The starting design is a 74-residue minibinder with three helices, modelled against a bacterial AAA+ ATPase domain-containing protein.

Target sequence: MINRAIFQNLKNDLLHSNKIIVLYGARQTGKTTLADQIISSFEGRVLKINADELKYIDVFSSRDFNKMSLLVDGQDLLFIDEAQRIPDIGINLKILQDALPELKILVTGSSFFDLAGKISEPLTGRTITYTLYPFSLTEIRAQKSIFEI

Starting binder: MTYYEQRALLTDEQLDEFERVLLADAAESERAMQRHKREKGEVPPLLLAAQNNFMQTNSDLIAAIREVLRRRAQ

The binder's second and third helices make most of the contacts. At one end, its Ala32, Met33, His36, Val43, Leu47 and Gln51 gather around the target's Phe113, while its Ala50 and Phe54 meet the target's Phe112. Further along, binder Phe18, Leu22 and Leu61 cover a target loop containing Tyr133, Pro134 and Phe135.

All structures here are predictions, and each verdict on binding is computed from them rather than measured. Each step makes one substitution in the parent, the best design so far.

## Step 1: N58H

Owing to N58H, the complex is predicted to strengthen. Asn58, in the binder's third helix, only grazes the target's Tyr133, whereas histidine rests against it. The imidazole ring probably offers the tyrosine a broader face, although binder Phe54 loses contact with target Thr131 and Tyr133. N58H is carried forward.

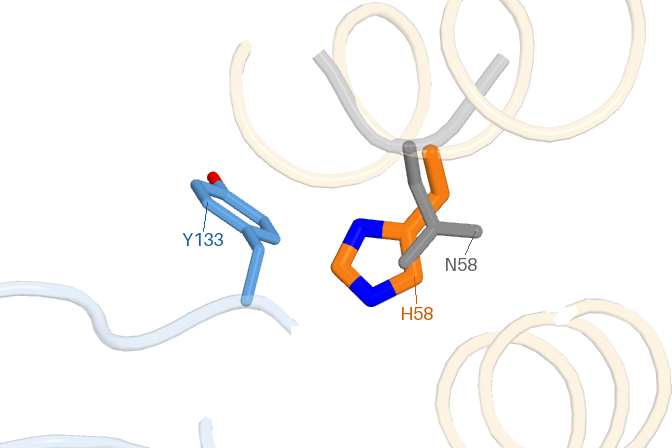
N58H beside target Tyr133, with the old side chain in gray, the new one in orange and the target in blue. In every panel, a dashed line is a polar contact in that particular model; a bond that most other predictions lack is treated as absent in the text.

## Step 2: R7M

By the model's reckoning, the R7M variant is a stronger binder than the parent. Neither side chain at this first-helix position touches the target steadily, but the binder shifts. Its Gln14 and Glu17 gain contact with target Phe135, while its Leu10 lets go of target Gln143. The benefit therefore seems indirect. R7M joins N58H in the parent.

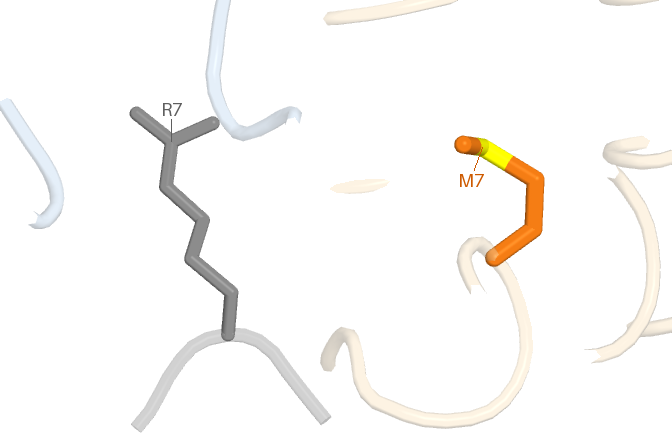
R7M, with the old binder laid onto the new pose and no target residue near enough to draw.

## Step 3: Q14E

Relative to the parent, Q14E is expected to bind about the same. Glutamate keeps this second-helix position against target Phe135 and adds a salt bridge to target Arg141. The cost of stripping water from the charges may cancel their attraction. Gln14 stays.

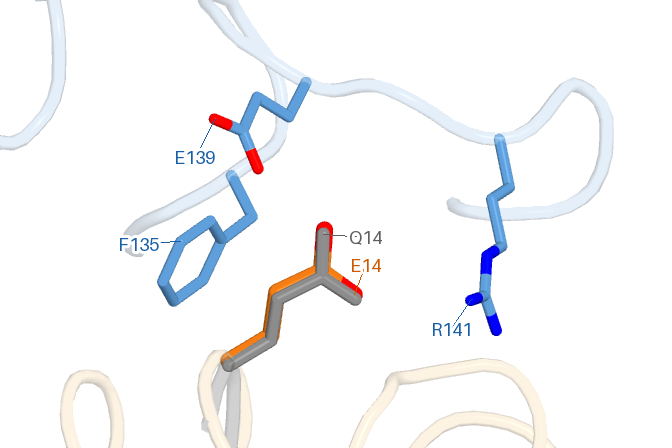
Q14E near target Phe135, Glu139 and Arg141, with the old binder laid onto the new pose.

## Step 4: F54L

With F54L, the modelled complex weakens sharply. Leucine still reaches from the third helix to the target's Tyr24 and Phe112, but it is smaller and lacks a flat ring, so it probably fits these aromatic partners less well. A hydrogen bond from binder Ser29 to the backbone of target Phe113 also disappears. Phe54 stays.

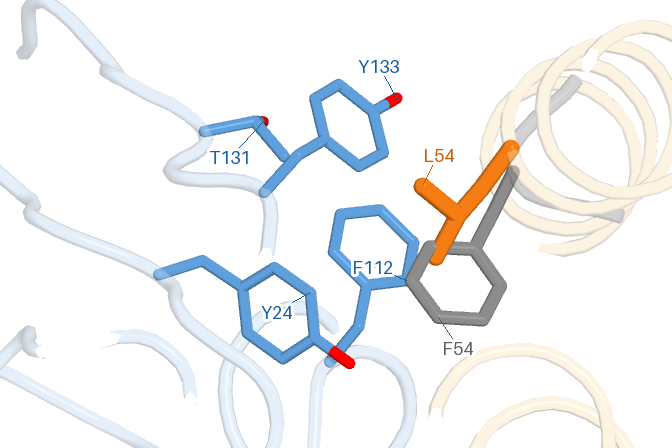
F54L among target Tyr24, Phe112, Thr131 and Tyr133.

## Step 5: L47F

The model rates the L47F variant a far weaker binder than the parent. Leu47, early in the binder's third helix, nestles against target Phe113, Ala116 and Gly117. With phenylalanine, the binder cannot be placed reliably, so there are no new contacts to read. The ring may be too bulky this close to the target's helix. Leu47 stays.

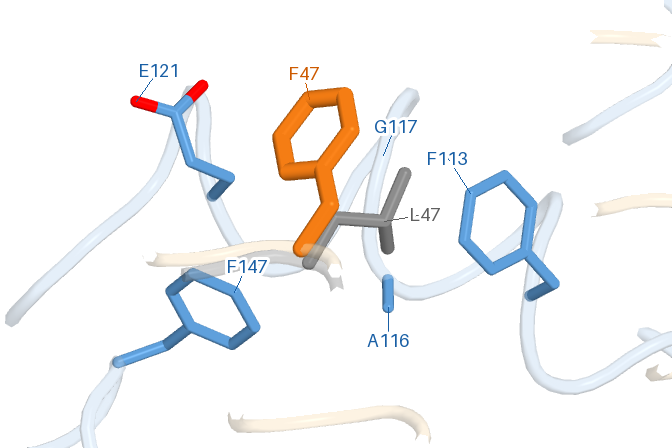
L47F with target Phe113, Ala116, Gly117, Glu121 and Phe147.

## Step 6: Q51F

Compared with the parent, Q51F is predicted to bind worse. Both side chains contact target Phe113 from the third helix. Binder Leu10 gains contact with target Leu137, but binder Ser29 loses its hydrogen bond. An extra ring may disturb an already well-filled cluster, and the substitution is dropped.

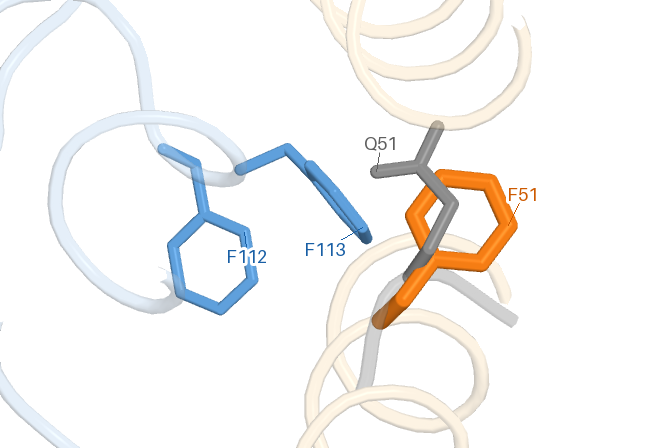
Q51F beside target Phe112 and Phe113.

## Step 7: A32G

After A32G, the computed complex holds about as well as before. The methyl group of Ala32, in the binder's second helix, lies against target Phe113, while glycine only brushes that residue and the adjacent Asp114. The methyl apparently contributes little. With no gain, the parent keeps alanine.

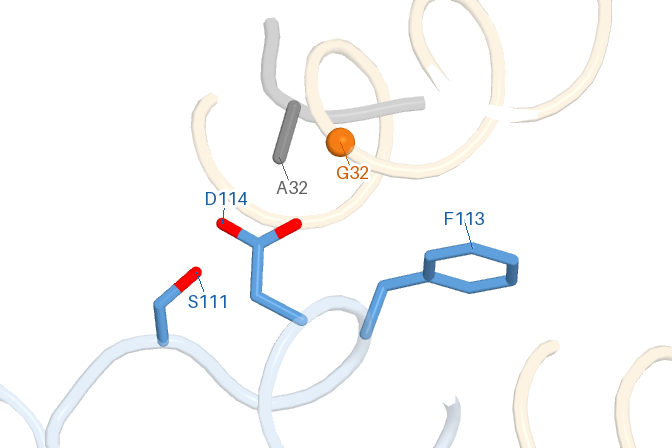
A32G near target Ser111, Phe113 and Asp114.

## Step 8: L22F

In the model, the L22F variant is a weaker binder than the parent. Leucine at this second-helix position touches target Tyr133, and phenylalanine reaches target Pro134 as well. However, binder Phe18 loses target Tyr133, and binder Leu10 loses target Phe135. The larger side chain seems to gain contact at its neighbours' expense. Leu22 stays.

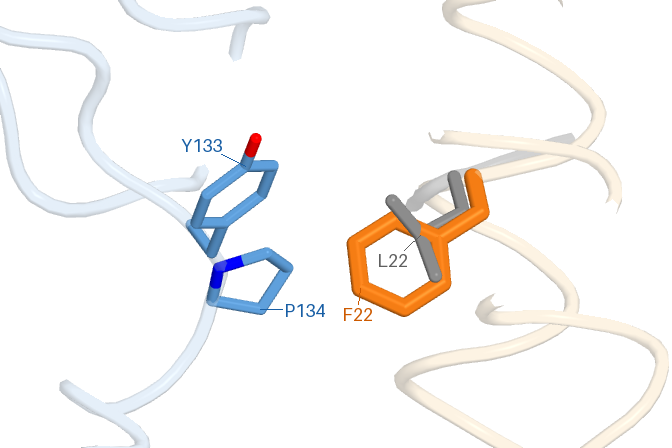
L22F beside target Tyr133 and Pro134.

## Step 9: R20E

Relative to the parent, R20E has about the same predicted affinity. Arg20, in the binder's second helix, forms a hydrogen bond with target Gln28, whereas glutamate finds no lasting partner. That bond is probably worth little, as is common where water can replace it. The parent is unchanged.

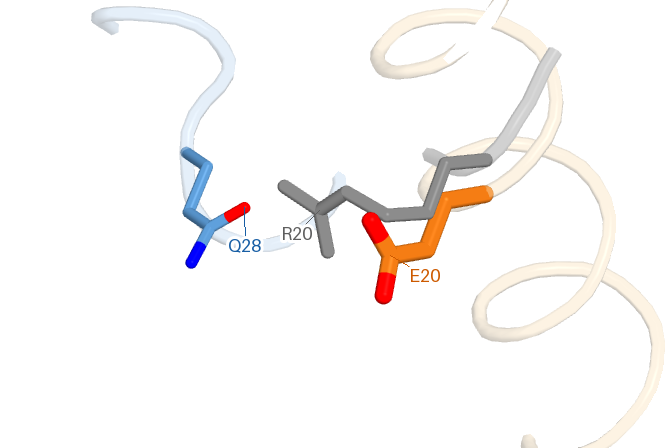
R20E near target Gln28.

## Step 10: L9A

L9A leaves the modelled complex about as stable as before. Leu9, in the binder's first helix, only skims target Leu137. Alanine gives up that contact, while binder Tyr3 picks up target Ile140. The position looks peripheral, and the substitution is not kept.

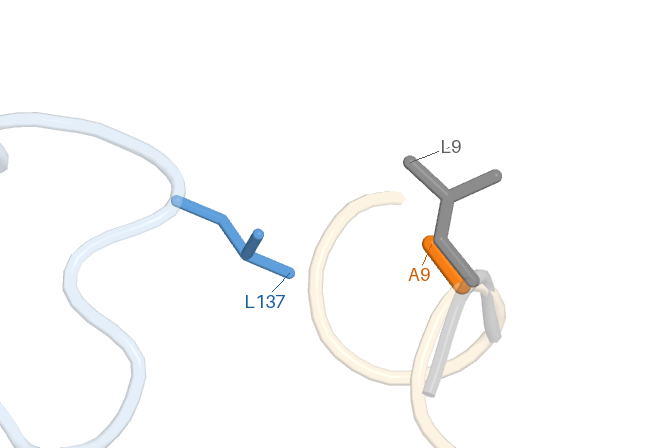
L9A near target Leu137.

## Step 11: Y3L

By the model's estimate, the Y3L variant is about as good a binder as the parent. Neither residue at this first-helix position holds a steady target contact. Binder Ser29 loses its hydrogen bond here too, which suggests that this loss alone does not explain the F54L and Q51F results. Tyr3 stays.

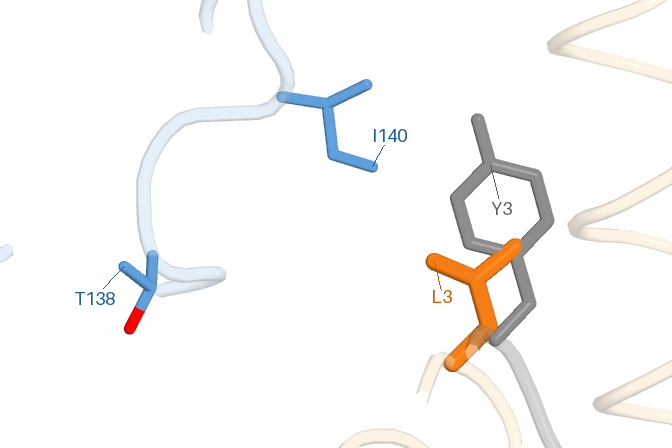
Y3L with target Thr138 and Ile140.

## Step 12: Q14N

Set against the parent, Q14N is expected to bind much the same. Asparagine is one carbon shorter but still meets target Phe135, and binder Phe18 gains contact with target Leu137. Either amide seems to fit, and the parent retains glutamine.

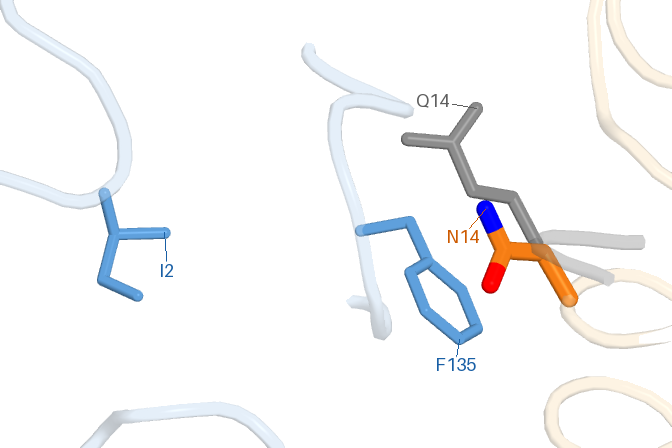
Q14N with target Ile2 and Phe135.

## Step 13: R20S

With R20S, the predicted strength of the complex is essentially unchanged. The short serine loses arginine's hydrogen bond to target Gln28. Together with R20E, this suggests that neither the bond nor the positive charge matters much. Arg20 remains in the parent.

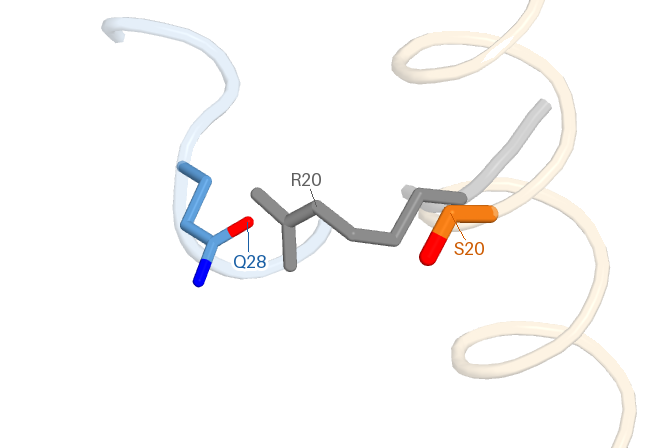
R20S near target Gln28.

## Step 14: Q14Y

The model judges the Q14Y variant a weaker binder than the parent. Tyrosine still contacts target Phe135, but the binder moves. Its Leu22 and Thr57 gain target Pro134 and Tyr133 respectively, while its Leu10 leaves target Phe135 and its Ser29 loses the hydrogen bond. Since glutamate and asparagine are tolerated, the ring's bulk is the likely cause. Gln14 stays.

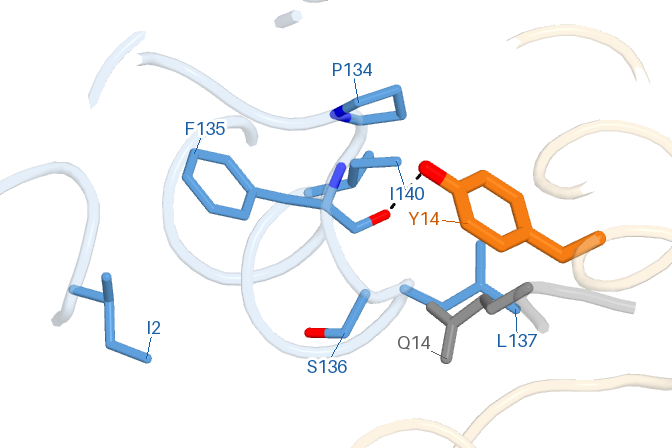
Q14Y among target residues including Pro134, Phe135, Leu137 and Ile140.

## Step 15: P44S

Relative to the parent, P44S is predicted to bind better. Pro44, in the loop between the binder's second and third helices, has no steady partner on the target. Serine forms a hydrogen bond with target Glu121. Unlike proline, it can donate hydrogen bonds to a carboxylate, which plausibly explains the gain, though a freer loop may also help. P44S joins N58H and R7M in the parent.

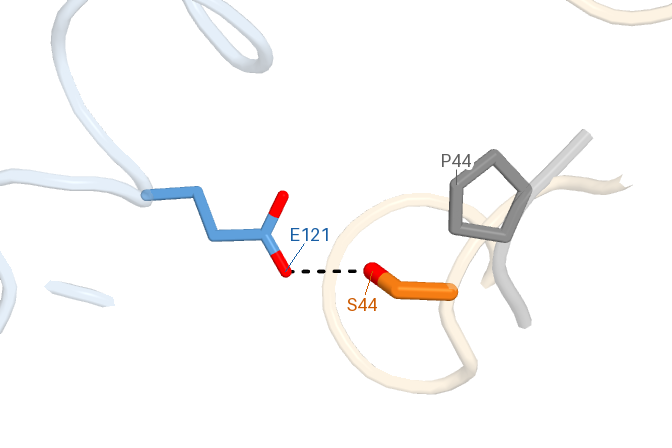
P44S beside target Glu121.

## Step 16: L47N

Owing to L47N, the modelled complex weakens. Asparagine keeps leucine's contacts with target Phe113 and Ala116 but misses target Gly117, and it puts a polar amide on a largely nonpolar patch. Taken with L47F, this suggests that the site selects for both size and hydrophobicity. Leu47 stays.

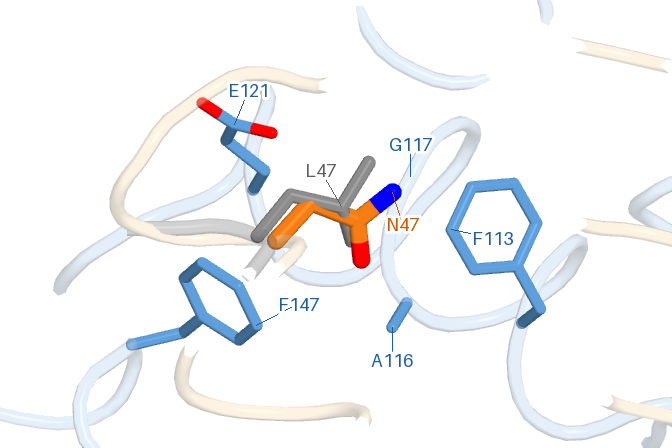
L47N with target Phe113, Ala116, Gly117, Glu121 and Phe147.

## Step 17: M55I

As computed, the M55I variant binds about as well as the parent. Although this third-helix position follows the binder's sensitive Phe54, neither methionine nor isoleucine engages the target steadily. A helix turns about 100 degrees per residue, so sequence neighbours can face quite different surroundings. Met55 stays.

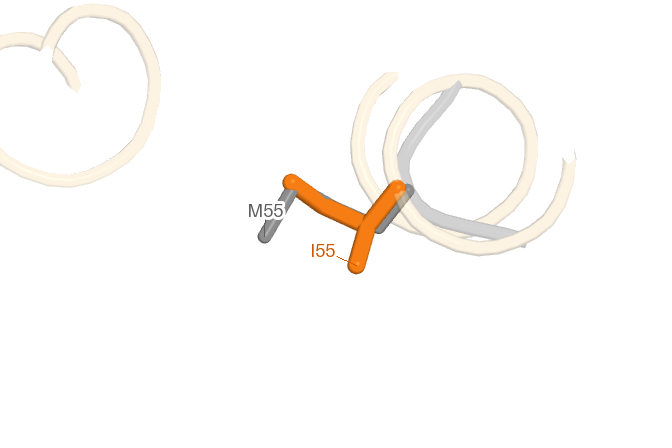
M55I, with no target residue near enough to draw.

## Step 18: A32Y

Compared with the parent, A32Y is predicted to bind far worse. Alanine sits against target Phe113, whereas the tyrosine variant yields no trustworthy arrangement of the complex. Because glycine is tolerated, the likeliest reading is that there is room only for a small residue. Ala32 stays.

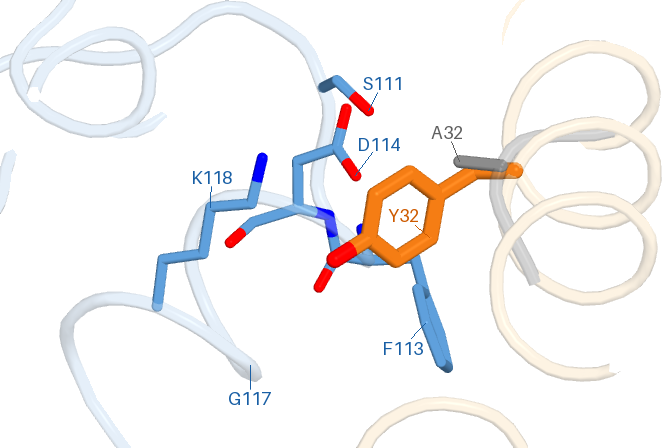
A32Y laid onto the earlier design's pose, near target residues including Phe113, Asp114 and Gly117.

## Step 19: L46I

After L46I, the complex is expected to hold much as before. Leu46, at the start of the binder's third helix, leans on target Ile146, while isoleucine only brushes target Glu121. The leucine's contact appears dispensable, but the substitution brings no gain and is not kept.

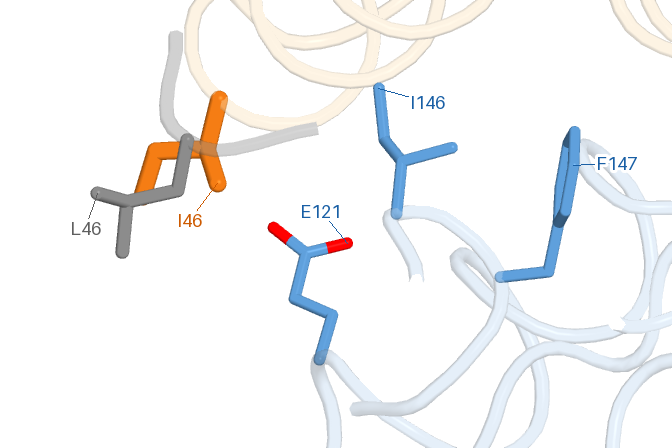
L46I with target Glu121, Ile146 and Phe147.

## The resulting design

The best design carries R7M, P44S and N58H. It is predicted to bind far better than the starting design, and its interface is modelled with confidence.

Final binder: MTYYEQMALLTDEQLDEFERVLLADAAESERAMQRHKREKGEVSPLLLAAQNNFMQTHSDLIAAIREVLRRRAQ

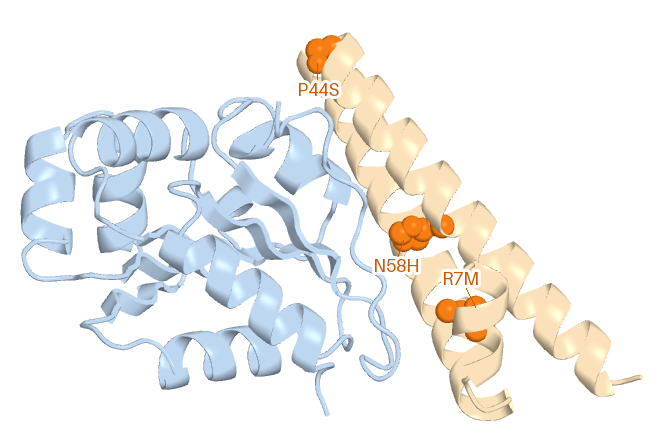
The final complex, with the target in pale blue, the binder in pale orange and the R7M, P44S and N58H side chains as orange spheres.

The predictions favor a close fit around the target's Phe112 and Phe113. On the binder, that means an aromatic ring at position 54, a medium-sized aliphatic side chain such as leucine at 47, a small residue at 32 and glutamine over phenylalanine at 51. Nearby, they favor a hydrogen-bond donor such as serine at binder position 44, facing target Glu121.

Along the target's loop from Tyr133 to Phe135, they favor histidine at binder position 58, leucine at 22 and a modest polar residue at 14. Methionine at 7 seems to help indirectly, while binder positions 3, 9, 20, 46 and 55 tolerate the substitutions tried. The changes to avoid, by these predictions, are aromatic bulk at 14, 22, 32, 47 or 51, a polar amide at 47, and loss of the ring at 54.